# Editing an antibody Fv against an AlpA family phage regulatory protein

Target, an AlpA family phage regulatory protein from Mesorhizobium: MTLIPLDKLPSKGINYSRNYIDKLIKDDRFPKPVFLSPRRRAFIEADIDAWVQARVDQPDLHRPPPQEPKEPKRVDHDEVAA

Starting heavy (HC) and light (LC) chains, each numbered sequentially: VH: EVQLQQSGAELVKPGASVKLSCTASGFKSNYYLDHWVKQRPEQGLEWIGRILRFSGSTKYDPKFQGKATITADTSSNTAYLQLSSLTSEDTAVYYCARELGVPYWGQGTTLTVSS VL: DIVLTQSQKFMSTSVGDRVSVTCKASQNIEDDLAWYQQKPGQSPKALIYSADSRYSGVPDRFTGSGSGTDFTLTISNVQSEDLAEYFCQQHFETPYTFGGGTKLEIK

In silico complex, binder last:
Amino acid sequence: MTLIPLDKLPSKGINYSRNYIDKLIKDDRFPKPVFLSPRRRAFIEADIDAWVQARVDQPDLHRPPPQEPKEPKRVDHDEVAA
Amino acid sequence: EVQLQQSGAELVKPGASVKLSCTASGFKSNYYLDHWVKQRPEQGLEWIGRILRFSGSTKYDPKFQGKATITADTSSNTAYLQLSSLTSEDTAVYYCARELGVPYWGQGTTLTVSS
Amino acid sequence: DIVLTQSQKFMSTSVGDRVSVTCKASQNIEDDLAWYQQKPGQSPKALIYSADSRYSGVPDRFTGSGSGTDFTLTISNVQSEDLAEYFCQQHFETPYTFGGGTKLEIK
């Protein structure tokens, strides 16, 4: 099992802000993180790949929202905008 | 091509329960939300709820809690809507849709609740 | 719950005209709004997502605009096959509510 941190999501083509990702997680529209500590979280890479594969399978299904201005990177768990 | 195939029309008595199905084909991943939508001619479209097939997690419009139960079978790629304690208010066409704002809606299932 | 209001329940127009269908949200929903077309006897068909983006295969005479609380679907050069009911739906938060619909008649 491989974990990836939030700041490595762009390597999977995911350029959403941290706030937008948190909104998606609350609605089950993005994989739930695992917590490495109370303030540090990561994603299971296989879960991210499954999420991405669903979008690849249906290229007309989802268009990402317009990219928000990128926030400065933060290292805290899920409370910082990306 | 993605297809959502819904079960056939149902005619049921008040007080009964019914389970409607929606089977998807053409997908490699189960990381999708499957939504259920109710339509009556004068009431428009009403979002009932949805299920994440990947985990089984559900959310409902509060007005359908206790009325509707959404489940899924990952092995058959089928989502279900169970409606309980049926009344005439449940007479409607029910649609499944995979993800919101998309062209992949099922054909609809007509449910008639009649004495 | 976020209420979406389509203030015009019925609209009548002629082939070649331009018509605008409005949708007002009870709170800021950013651009998380979709537009659907439903022709008589058919399932809803998605036209617009993210307020202004057309799905593949949707004619360019269908244009979505707006953000925040005020949204518009504009149909330019109306065709006879555009006879349908048009719905908005918000995707900002559950329950993902629909507008009440606007029936477009073509004379």

All structures and binding outcomes here are computed predictions, not measurements.

## 1. HC Y32H

Problem: Is the HC Y32H mutant predicted to outperform the starting design at binding?

Solution: No, they perform alike. In CDR-H1, Y32 hydrogen-bonds to the backbone of target A54 and rests against A54, Q58 and L61. The smaller histidine keeps only the packing on A54, so the other contacts seem dispensable in this pose. The starting design stays.

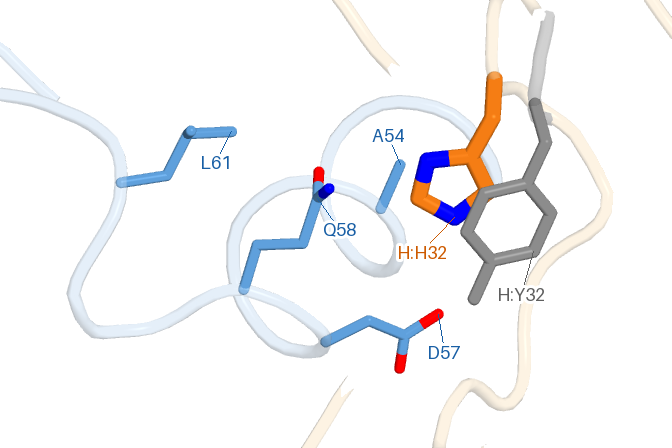
HC Y32H near target A54, D57, Q58 and L61, with the old side chain gray, the new one orange and target residues blue. These views use one predicted model apiece and draw its polar contacts as dashes; a bond that most other predictions lack is treated as absent in the text.

## 2. HC P103L

Problem: Would HC P103L be expected to hold the target more firmly than the starting design does?

Solution: Yes, more firmly. Neither residue at this CDR-H3 position keeps steady contact with the target. Elsewhere, HC E99 gains a salt bridge to target R29, HC K28 meets target Q53, and LC Y55 meets target L61. Removing the rigid proline may let the loop settle differently. The edit is carried forward.

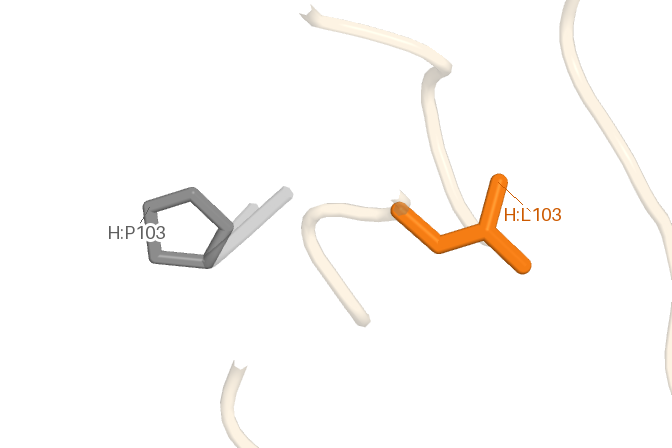
HC P103L, with the old binder overlaid on the new pose and no target residue near enough to draw.

## 3. LC S53D

Problem: Predicted gain, loss or no change from LC S53D?

Solution: No change. This CDR-L2 serine has no steady target contact, and aspartate only grazes target P66, which offers its charge no partner. The edit is not kept.

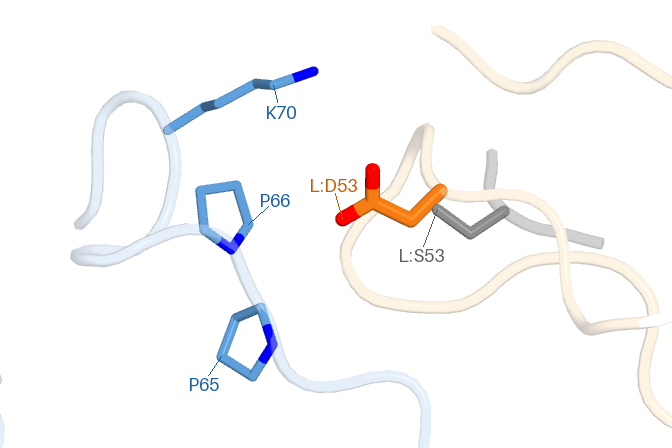
LC S53D near target P65, P66 and K70.

## 4. HC F54Y/LC D32E

Problem: Does HC F54Y/LC D32E leave predicted binding unchanged?

Solution: No, binding goes up. In CDR-H2, tyrosine preserves phenylalanine's packing against target D47 and A50 and adds a hydrogen bond to D47. In CDR-L1, the longer glutamate retains the salt bridge to target K23. LC D31 also pairs with target K70, while two contacts elsewhere disappear. Neither edit can be credited alone, and both are carried forward.

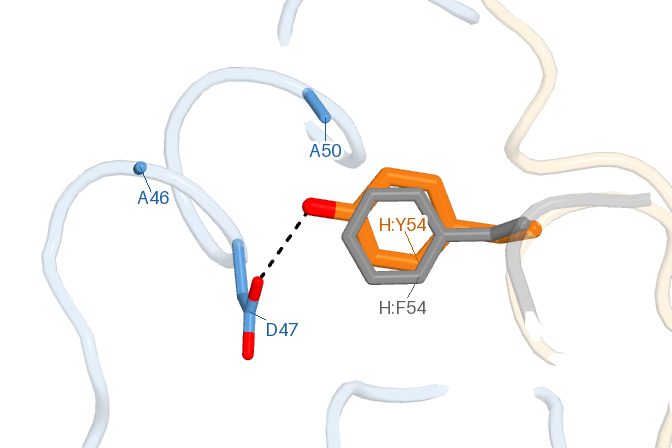
HC F54Y near target A46, D47 and A50.

## 5. HC Y54H

Problem: True or false: relative to the best design so far, HC Y54H is predicted to favor binding.

Solution: False; it strongly disfavors binding. Tyrosine's hydrogen bond and packing give way to a glancing touch on target D47. The pose moves, and LC D31 loses its salt bridge to target K70. Histidine is probably too short and polar to fill the same space. Tyrosine stays.

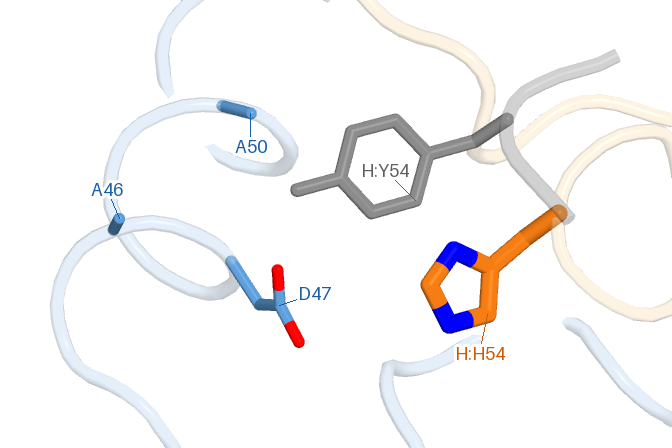
HC Y54H near target A46, D47 and A50.

## 6. HC Y31L

Problem: Does HC Y31L outperform the best design so far in predicted binding?

Solution: No, it underperforms by a wide margin. In CDR-H1, Y31 lies against target F30, P31, A50 and W51, a hydrophobic patch suited to a broad aromatic ring. Leucine yields no reliable pose, which suggests that hydrophobicity alone is insufficient. The edit is dropped.

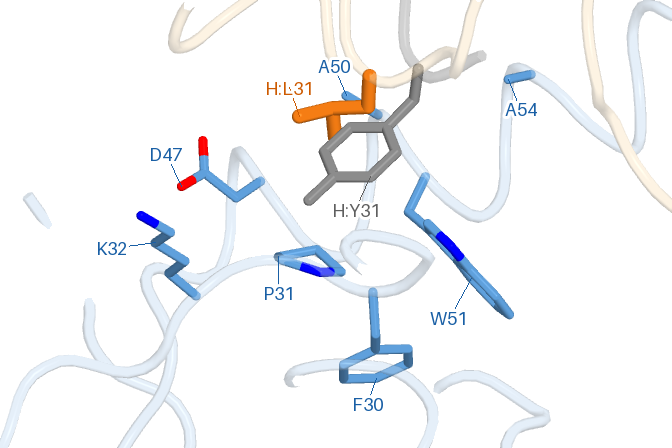
HC Y31L near target F30, P31, K32, D47, A50, W51 and A54.

## 7. HC Y54D

Problem: Might HC Y54D bind the modelled target more firmly than the best design so far?

Solution: No, far less firmly. The complex cannot be modelled with confidence. Aspartate removes the ring that covers target D47 and A50, and would plausibly repel D47 where tyrosine hydrogen-bonds to it. Tyrosine again stays.

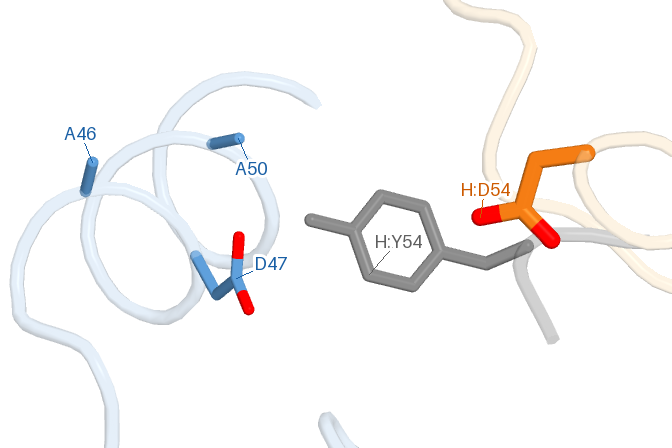
HC Y54D near target A46, D47 and A50.

## 8. HC L100F

Problem: Gain, loss or no change in computed binding from HC L100F?

Solution: Gain. This CDR-H3 leucine only brushes target L61, whereas phenylalanine nestles against A54, R55, L61 and H62, apparently filling unused space. The pose shifts: HC F27 reaches target L61 and HC K28 engages target Q58, while HC S29 and Y32 give up hydrogen bonds to the backbone of target A50 and A54. The edit is carried forward.

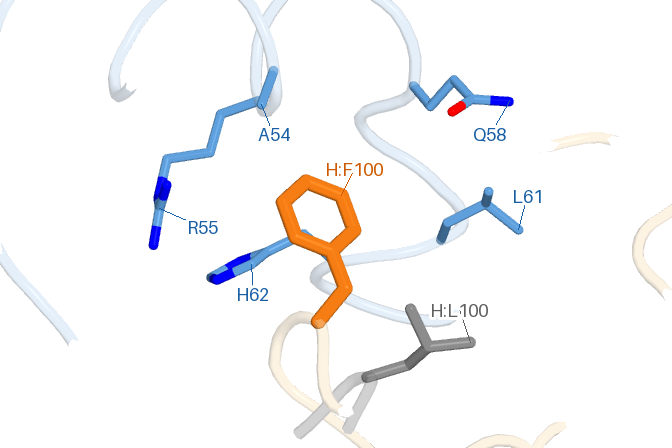
HC L100F near target A54, R55, Q58, L61 and H62, with the old binder overlaid on the new pose.

## 9. HC L33F

Problem: Is binding predicted to stay the same with HC L33F?

Solution: No, it falls sharply. In CDR-H1, leucine lightly touches target D27, D28 and R29. Phenylalanine presses against D28 and R29, but the binder moves, separating HC V2 and F27 from target L61. Extra bulk here seems to displace better contacts. Leucine stays.

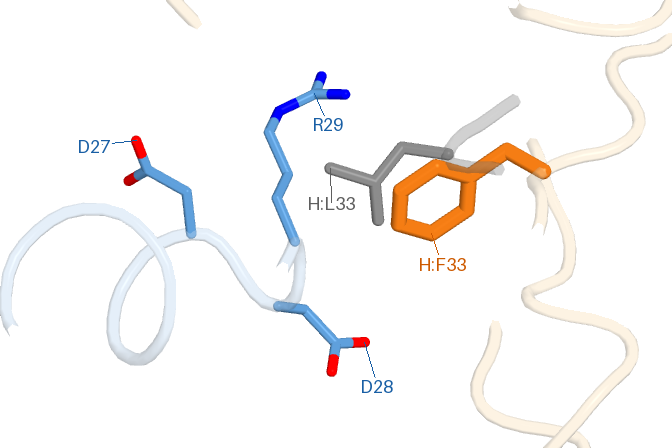
HC L33F near target D27, D28 and R29.

## 10. HC F27V

Problem: True or false: HC F27V would improve predicted binding over the best design so far.

Solution: False; it would weaken it. The CDR-H1 phenylalanine leans on target L61, while valine, probably too short to do so, just skims target D57. As the pose changes, HC G26 and K28 lose their backbone hydrogen bonds to target Q58. The edit is dropped.

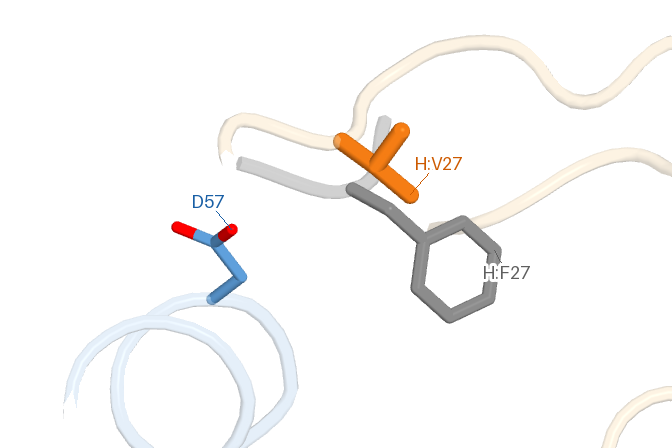
HC F27V near target D57, with the old binder overlaid on the new pose.

## 11. HC S57I

Problem: Is the HC S57I mutant expected to bind better than the best design so far?

Solution: No, it underperforms. The CDR-H2 serine hydrogen-bonds to target D28. Isoleucine touches D28 but has no hydroxyl to offer, and HC L52 loses its own contact there. The carboxylate appears to prefer a small polar partner at this position. Serine stays.

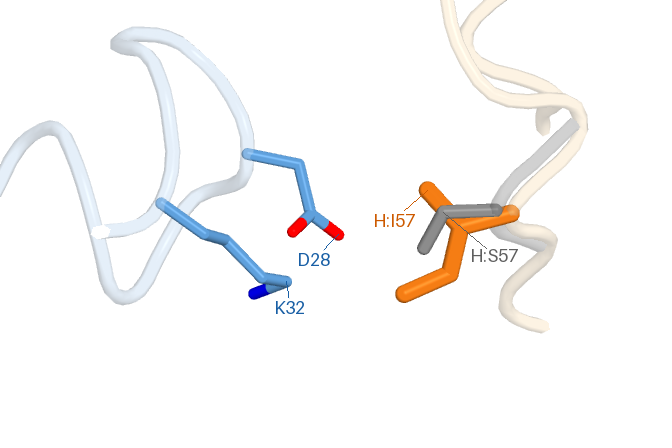
HC S57I near target D28 and K32.

## 12. LC Y49K

Problem: Would LC Y49K give a firmer predicted hold than the best design so far?

Solution: No, a less firm one. This framework tyrosine scarcely meets target P64, and lysine makes no steady contact, so local contacts explain little. The pose shifts, however, weakening CDR-H1's engagement with target Q58 and L61. Tyrosine may support the neighboring loops, and it stays.

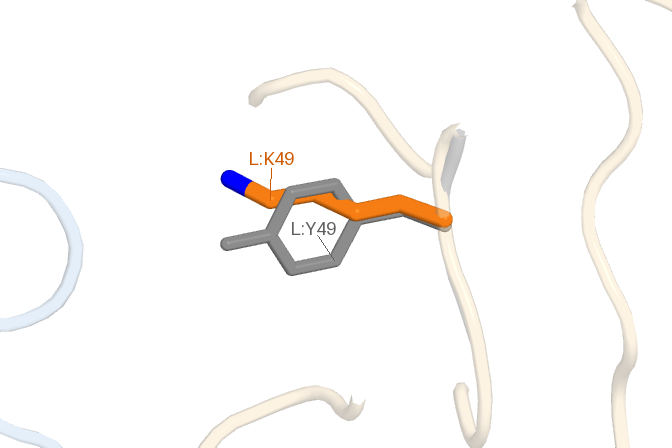
LC Y49K, with the old binder overlaid on the new pose and no target residue near enough to draw.

## 13. HC L33F/LC Y55K

Problem: Predicted gain, loss or no change from HC L33F/LC Y55K?

Solution: A large loss. Phenylalanine again presses on target D28 and R29. The pose shifts, hydrogen bonds to target Q58 break, and HC R50 approaches the like-charged target R29. Position 55 in CDR-L2 has no steady contact before or after. HC L33F alone already does far worse, so the lysine's effect is unclear. Neither edit is kept.

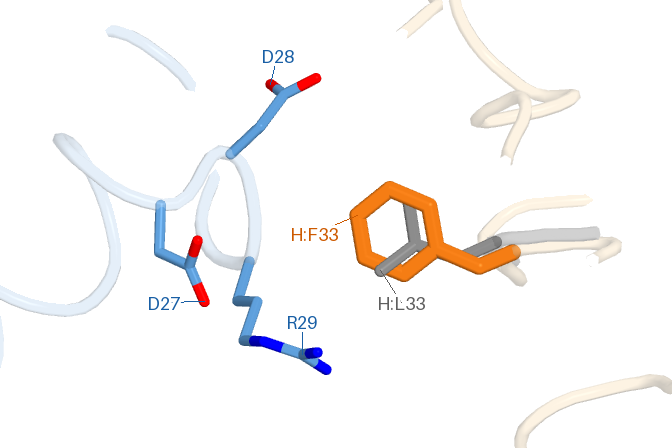
HC L33F near target D27, D28 and R29, with the old binder overlaid on the new pose.

## 14. HC F100H

Problem: Does HC F100H leave computed binding unchanged?

Solution: No, binding goes down. Histidine hydrogen-bonds to the backbone of target A54 and contacts R55, Q58 and L61, but loses phenylalanine's packing on A54 and H62. The binder shifts, taking HC V2 and F27 off target L61. A larger, nonpolar ring seems to suit this site better, so phenylalanine stays.

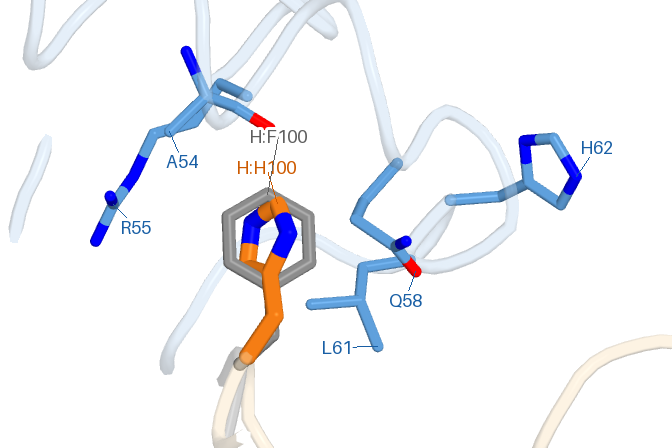
HC F100H near target A54, R55, Q58, L61 and H62.

## 15. HC R50K/Y54W

Problem: True or false: relative to the best design so far, HC R50K/Y54W is predicted to favor binding.

Solution: False; it strongly disfavors binding. In CDR-H2, lysine keeps arginine's salt bridge to target D28, trading packing there for a hydrogen bond to the D27 backbone. Tryptophan loses tyrosine's hold on target D47 and A50. Its bulk may fit poorly, but the two edits' effects cannot be separated. Both are dropped.

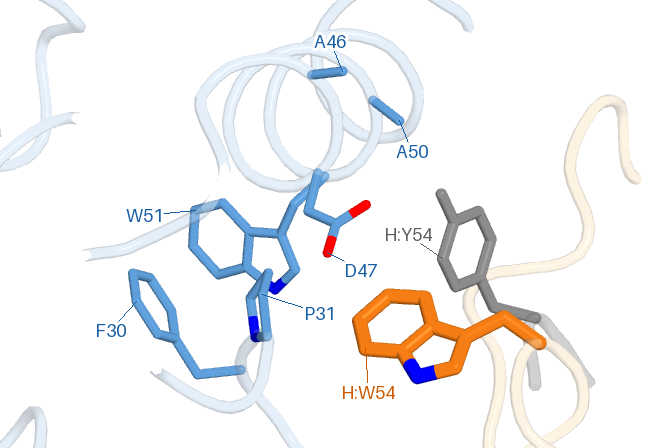
HC Y54W near target F30, P31, A46, D47, A50 and W51.

## 16. HC Y104L

Problem: Does the HC Y104L mutant outperform the best design so far in modelled binding?

Solution: No, it underperforms. The CDR-H3 tyrosine both rests on target L61 and hydrogen-bonds to its backbone. Leucine does neither, only grazing target Q58, and HC V2 and F27 also leave L61 as the pose moves. The ring and hydroxyl likely help secure this cluster, and tyrosine stays.

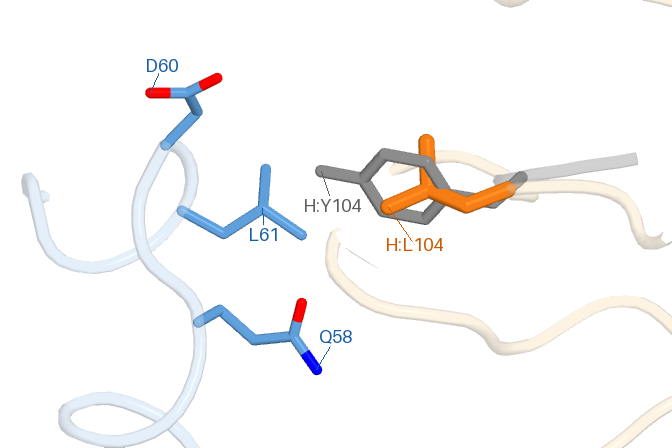
HC Y104L near target Q58, D60 and L61.

## What the target wants

The best design overall, mutant 8, carries HC F54Y/L100F/P103L and LC D32E. It has a confidently modelled interface and is predicted to bind far better than the start.

Final sequences: VH: EVQLQQSGAELVKPGASVKLSCTASGFKSNYYLDHWVKQRPEQGLEWIGRILRYSGSTKYDPKFQGKATITADTSSNTAYLQLSSLTSEDTAVYYCAREFGVLYWGQGTTLTVSS VL: DIVLTQSQKFMSTSVGDRVSVTCKASQNIEDELAWYQQKPGQSPKALIYSADSRYSGVPDRFTGSGSGTDFTLTISNVQSEDLAEYFCQQHFETPYTFGGGTKLEIK

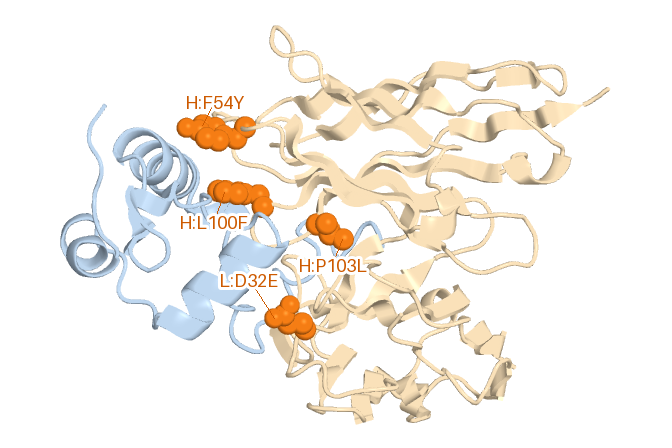
The final complex, with the target pale blue, the binder pale orange and side chains that differ from the start as orange spheres.

The predictions favor aromatic side chains against the target's helices. HC F27, F100 and Y104 gather around target L61, HC Y31 covers target P31, A50 and W51, and HC Y54 combines packing with a hydrogen bond to target D47. Leucine is preferred to proline at HC 103, apparently indirectly.

The target's charged residues take complementary partners: HC R50 and the small, polar S57 for D28, HC E99 for R29, and LC E32 for K23. Of these, only S57 is tested by a lone edit.

The predictions disfavor shrinking those aromatic anchors, adding bulk at HC 33, placing isoleucine at HC 57, or putting lysine at LC 49. New contacts are no guarantee of improvement, since several weaker mutants gain some while pulling CDR-H1 away from target Q58 and L61.